Nanobody variants against a bacterial TfoX/Sxy family protein

A phenylalanine on a loop of the target, a bacterial TfoX/Sxy family protein, stands out at this site, with several nanobody side chains gathered around it. Structures and outcomes alike are computed: a model's assessment of the interface, not an experiment, decides each result.

Target: MAYDQSVDDRVAEVALTWGAERRRMFGGTCYLVNGNMAAGVIGDELILRLGEKGGTKAMTDPHVRPFDMTGKPMRGWMMVRPAGFAGDRLSDWLARAKQFAESLPPK

Starting nanobody: QVQLVESGGGLVQTGDSLRLSCAASGRTSNIKVMGWFRQAPGKERELVAAIMRSSGDTYYADFAKGRFTISRDNAKNMLYLRMSSLKPEDTAVYYCAAAYNSFLIPESEFIDYWGQGTQVTVSS

This is the structural model for those sequences.
Amino acid sequence: MAYDQSVDDRVAEVALTWGAERRRMFGGTCYLVNGNMAAGVIGDELILRLGEKGGTKAMTDPHVRPFDMTGKPMRGWMMVRPAGFAGDRLSDWLARAKQFAESLPPK
Amino acid sequence: QVQLVESGGGLVQTGDSLRLSCAASGRTSNIKVMGWFRQAPGKERELVAAIMRSSGDTYYADFAKGRFTISRDNAKNMLYLRMSSLKPEDTAVYYCAAAYNSFLIPESEFIDYWGQGTQVTVSS
């Protein structure tokens, strides 16, 4: 597992402005909005909680795939390869994840 | 599959200590992380602490830091939570949890196995 701190630095610049809680977890970083995970970094890839509809729309991007670290796809959770969040696309992905997390009951 | 059985809960007073145990049985070899969640009345389950089975690396929620200690015994398939300086707000059902994926453990939907829970009640 080759964690890429530069990816997390880019994510932090956005997510910390929301007041998100940044948690370094076993080999990755999570960003929580009102106690709900919205986004994170695993290796050099972005993980996003987009919900089922948001995830389906995101799958039109060839750099996006369902989260499936254990052979069990998790509906509503997406992984994005580095090419998929180049430039301004990162902030757009993060905004979608923030919006979904804000729709959930606070924890 | 995997079964988790908690023990050690009970009624204690503010300032007391308590040790929870969790016995794991079954096909445990692919479990990466074990941990403790708690659920107070009217609240969602929340992560308390977790431990990587292989490395022993730990994670603690902010409210647990300095007061709670997670540990494991891989040879006996046991998980422990030592809780000290207990407060009434620690009152909850405490659940043993096990997961194949260590990264998403803050979200309870990614826990693969749960115990039945053990009640901890801290009186003022």

Numbering runs sequentially along each chain, not by an antibody scheme. The binder's CDR1 and CDR2 meet that phenylalanine, target F26. CDR3 lies across a hydrophobic patch including target M37, I42, F67 and W77, bordered by the target's basic R49, K72 and K107. Each variant alters the binder and is compared with the reference, the best design so far.

1. M52R in CDR2 and D112N in CDR3. M52 packs on target F26, and D112 forms a salt bridge with target K72. The pair is predicted to strengthen binding and becomes the reference. R52 still lies against F26, while N112 hydrogen-bonds to the backbone of target T70. Arginine can stack on aromatic rings, and an amide can donate a hydrogen bond where a carboxylate cannot; either may contribute.

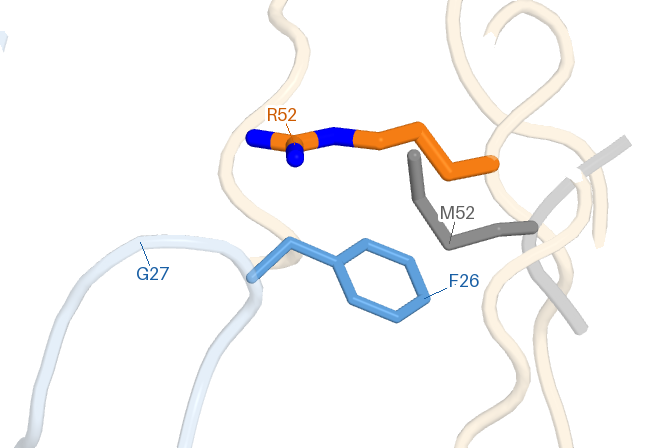
M52R near target F26 and G27, with the old side chain gray, the new one orange and target residues blue. The close-ups each come from a single predicted structure, whose polar contacts are dashed; the description keeps to bonds found in a majority of the models.

2. N101G and F110L, both in CDR3. N101 touches target M69, and F110 rests on target F67, T70, M74 and W77. Together they are predicted to destabilize the complex greatly. The model finds no reliable placement for the binder. Glycine may loosen the loop just as leucine reduces its hydrophobic footprint.

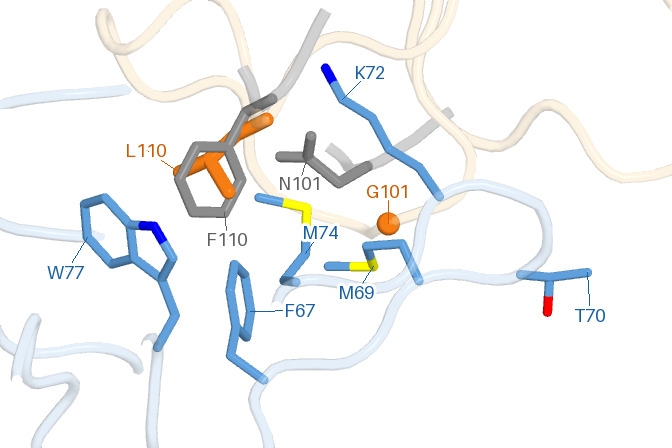
F110L and N101G with target F67, M69, M74 and W77.

3. R52M, N101Y and N112S. The old residues contact target F26, M69 and the T70 backbone, respectively. This variant is expected to hurt badly. M52 stays on F26 and Y101 adds target F67, but S112 loses the hydrogen bond and binder F103 leaves F67 and M69. The tyrosine may crowd out its neighbor.

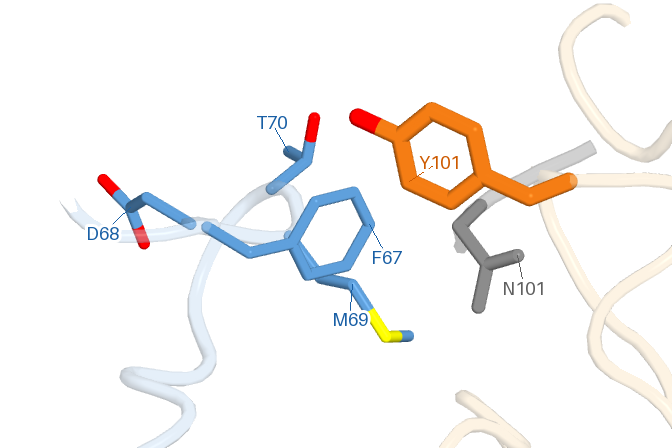
N101Y beside target F67, M69 and T70.

4. Y100D and N112I, in CDR3. Both old residues engage target T70, Y100 by packing and N112 by a hydrogen bond. Predicted binding weakens sharply, and no dependable pose emerges. Aspartate lacks the ring and isoleucine the polar group, so both holds on T70 probably go.

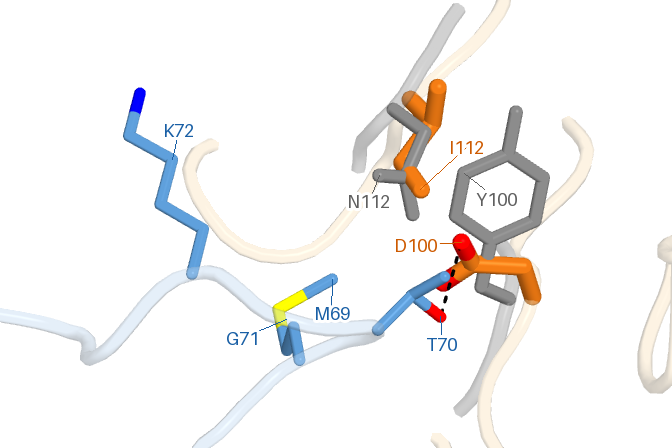
Y100D and N112I near target M69, T70 and K72.

5. Y59S in CDR2 and E107W in CDR3. Y59 lies on target R23 and F26. E107 pairs with target R49 and K107, packs on M37 and W77, and hydrogen-bonds to the M37 backbone. The changes are computed to be highly unfavorable. S59 keeps only F26, and W107 meets target C30, L32 and M37. The new packing apparently cannot replace the glutamate's polar bonds, although binder E109 picks up K107.

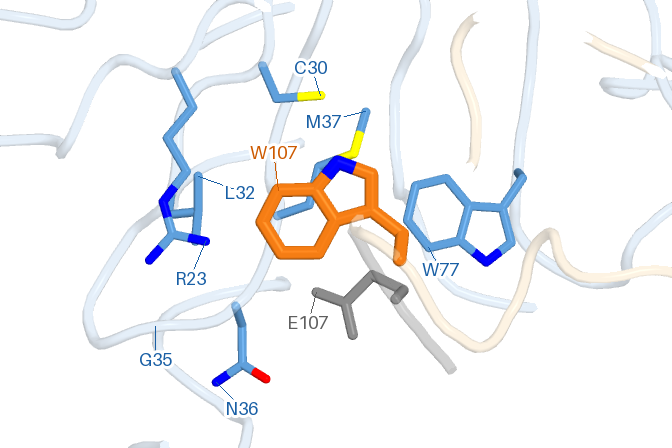
E107W among target C30, L32, M37 and W77.

6. R52F, Y100L and L104V. R52 and CDR3's L104 touch target F26, and Y100 touches target T70. The set is predicted to diminish binding. F52 remains on F26, V104 shifts to target M25, and L100 finds no lasting partner. The smaller CDR3 side chains may not reach far enough.

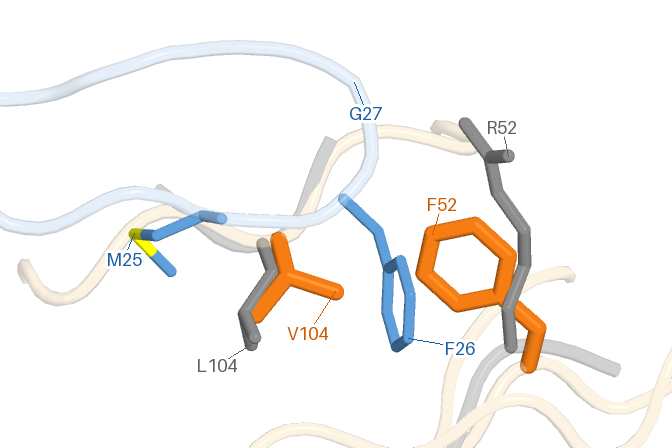
L104V and R52F by target M25, F26 and G27.

7. Y100W, F103E and L104P, all in CDR3. Y100 contacts target T70 and L104 target F26. F103 sits against target I42, F67 and M69, with a main-chain hydrogen bond to F26. A severe weakening of binding is predicted. The binder has no convincing pose, plausibly because glutamate brings charge into a greasy patch while proline constrains the backbone.

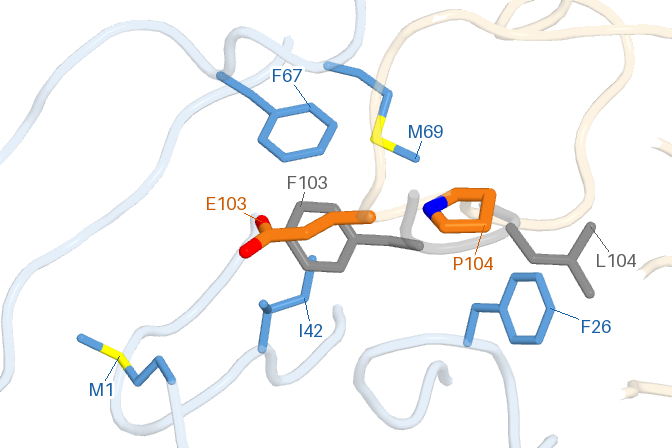
F103E and L104P with target F26, I42, F67 and M69.

8. Y100M, E107G and F110Y. Y100 touches target T70, E107 bridges target R49 and K107, and F110 covers target F67, M74 and W77. The combination is expected to hurt greatly, leaving the pose uncertain. Removing the glutamate's salt bridges is a likely cause, but the three effects cannot be separated.

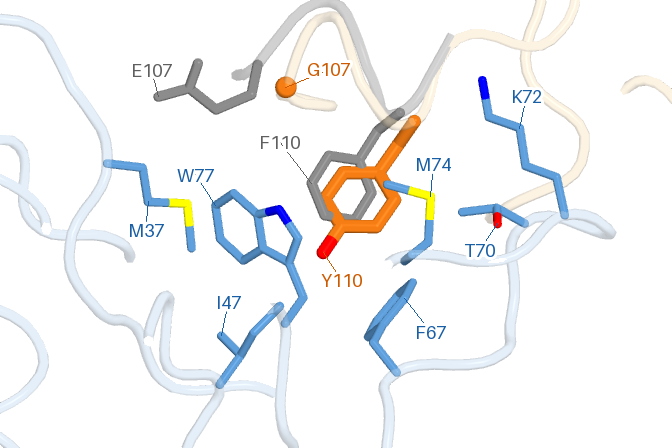
F110Y and E107G, laid onto the earlier design's pose, with target M37, F67, M74 and W77.

9. I105E, F110Q and N112F, all in CDR3. I105 packs on target M25, M37 and F67, F110 shares F67, and N112 bonds to target T70. The complex is predicted to be strongly destabilized, with no trustworthy pose. Polar groups replace hydrophobic ones and a ring replaces an amide, probably mismatching each surface.

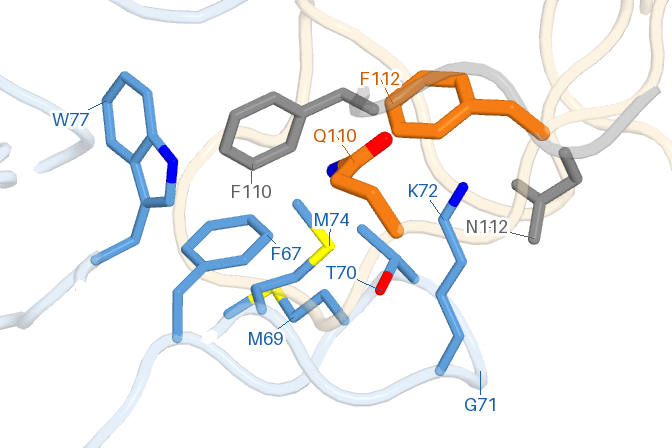
F110Q and N112F, laid onto the earlier design's pose, near target F67, T70 and W77.

10. Y59R and F110L. Y59 contacts target R23 and F26; F110 contacts target F67, T70, M74 and W77. This pair is computed to be unfavorable. R59 loses R23, perhaps through charge repulsion, and L110 loses T70. F110L allows a pose here, suggesting that N101G contributes to the larger loss in variant 2.

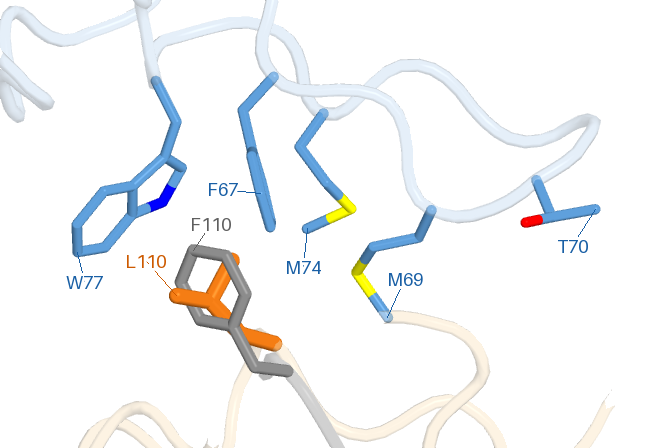
F110L against target F67, T70, M74 and W77.

11. I51W in CDR2 and E109N in CDR3. I51 only grazes target F26. E109 forms a salt bridge with target R49, hydrogen-bonds to W77 and, through the backbone, K72, and packs on M74. Binding is predicted to weaken. W51 remains marginal, while N109 keeps K72 and M74 but loses R49 and W77. The shorter, neutral side chain is the likelier cause.

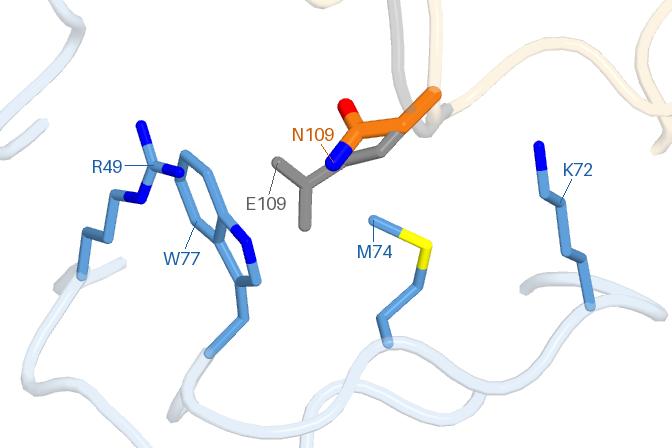
E109N with target R49, K72, M74 and W77.

12. S55G in CDR2 and P106D in CDR3. S55 has no regular partner, whereas P106 nestles against target M25, C30 and M37. The changes are predicted to diminish binding steeply. The binder shifts, G55 stays out of contact, and D106 trades the packing for a backbone hydrogen bond to target K107. That nonpolar surface probably disfavors a charge.

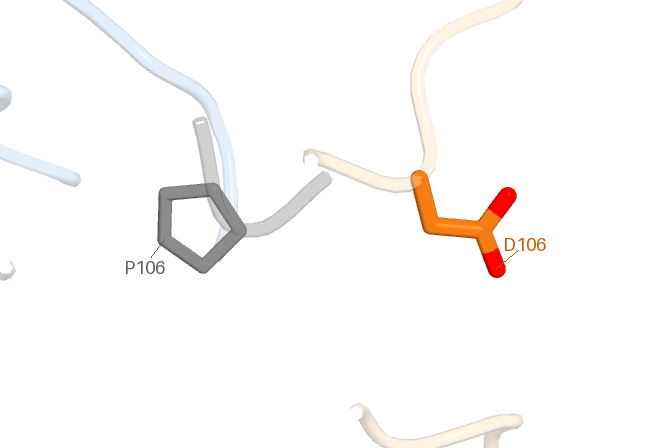
P106D, with the old binder laid onto the new pose and no target residue close enough to draw.

13. R52A, I105L and N112S. R52 touches target F26, I105 touches target M25, M37 and F67, and N112 bonds to target T70. These are expected to hurt. A52 keeps F26, but L105 gives up M25 and S112 has no stable contact. Several small losses may add up.

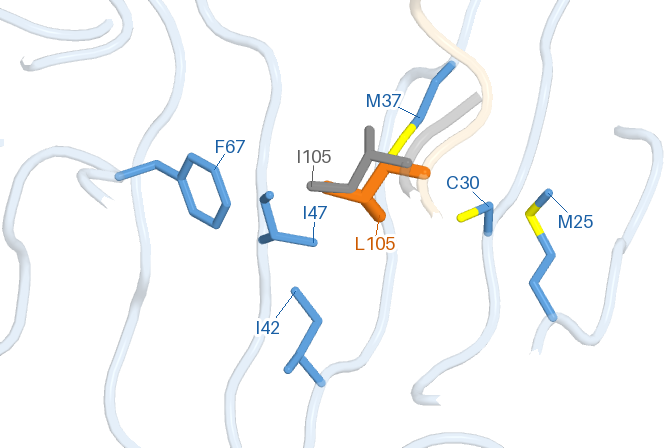
I105L among target M25, M37 and F67.

14. Y59Q and, in CDR3, I111P. Y59 rests on target R23 and F26, and I111 makes a backbone hydrogen bond to target K72. The result is computed to be very unfavorable, and the binder cannot be placed with confidence. Proline lacks a backbone NH and may disrupt the K72 bond, while glutamine removes an aromatic face.

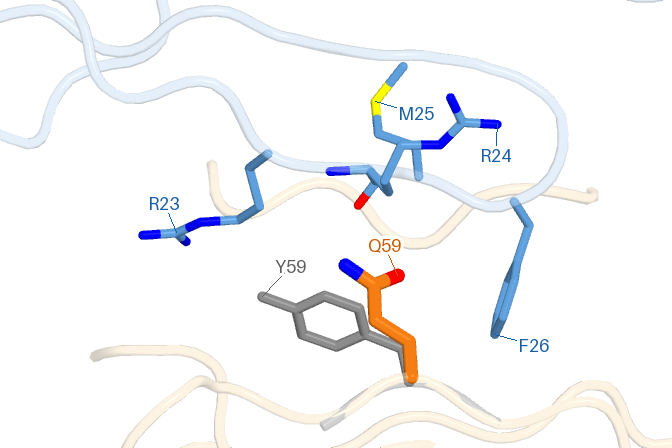
Y59Q, laid onto the earlier design's pose, beside target R23, M25 and F26.

15. V33Y in CDR1 and N112D. V33 packs on target F26, and N112 bonds to the target T70 backbone. A large drop in binding is predicted. Y33 still meets F26, but D112 merely brushes T70, and binder F103 loses target F67 and M69. Tyrosine's bulk may displace CDR3, and the lost hydrogen bond could add to the cost.

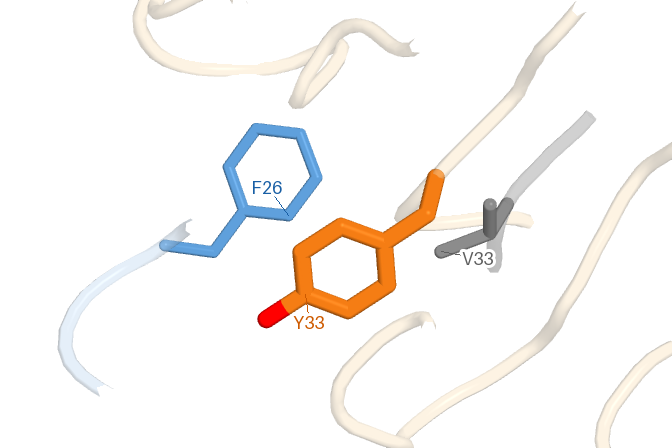
V33Y next to target F26.

16. R52K and E109P. R52 lies on target F26, while E109 engages target R49, K72, M74 and W77. The pair is predicted to destabilize the complex severely. K52 retains F26, but P109 keeps only M74. Unlike asparagine in variant 11, proline also loses the K72 backbone bond, which may explain the larger penalty.

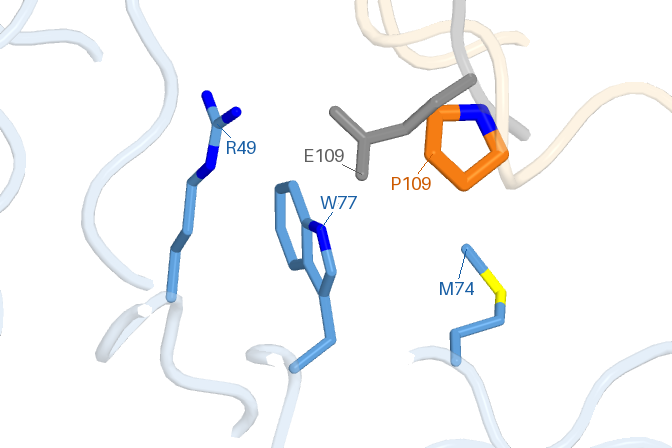
E109P with target R49, M74 and W77.

17. S102A, F103Y and P106A, all in CDR3. S102 skims target F26. F103 bonds to the F26 backbone and packs on target I42, F67 and M69, and P106 meets target M25, C30 and M37. The trio is predicted to boost binding and becomes the reference. Both alanines touch the target only lightly. Y103 packs on target G27, I42 and M69, without the backbone bond, and binder L104 moves from F26 onto target G28 and T29. The loop may seat better, but the contacts do not clearly explain the gain.

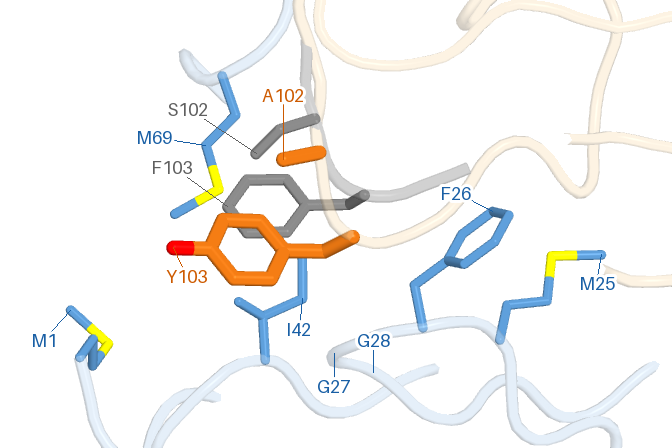
F103Y and S102A near target F26, G27, I42 and M69.

Variant 17 is the best overall, carrying M52R, S102A, F103Y, P106A and D112N. It is predicted to bind much more strongly than the start, with moderate confidence in the modelled interface.

Final nanobody: QVQLVESGGGLVQTGDSLRLSCAASGRTSNIKVMGWFRQAPGKERELVAAIRRSSGDTYYADFAKGRFTISRDNAKNMLYLRMSSLKPEDTAVYYCAAAYNAYLIAESEFINYWGQGTQVTVSS

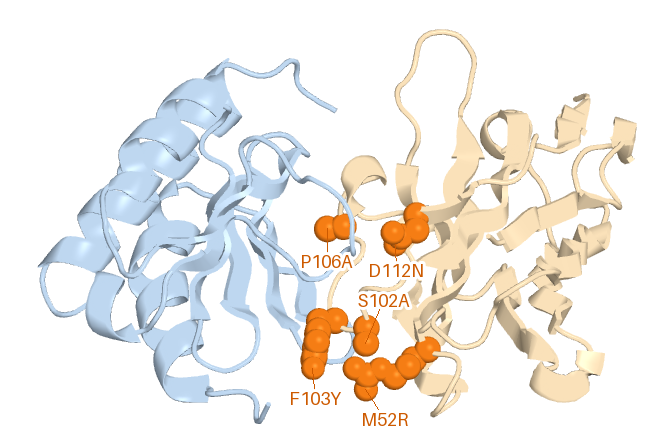
The final complex, with the target pale blue, the binder pale orange and side chains that differ from the start as orange spheres.

Since changes always come in groups, preferences at single positions are inferences. Around target F26, the predictions favor binder V33, R52 and Y59. Across the hydrophobic patch, they favor aromatics at binder 103 and 110, leucine at 104, isoleucine at 105 and a small nonpolar residue at 106. For the basic rim, they favor glutamates at binder 107 and 109, which in the final model pair with target K107 and R49. Along the target loop from M69 to K72, they favor binder Y100, N101, the amide of N112 and backbones at 109 and 111 that can hydrogen-bond.

The predictions disfavor acidic residues at binder 103, 105 and 106, prolines at 104, 109 and 111, extra bulk at 33 or 101, and exchanging either glutamate for an uncharged residue.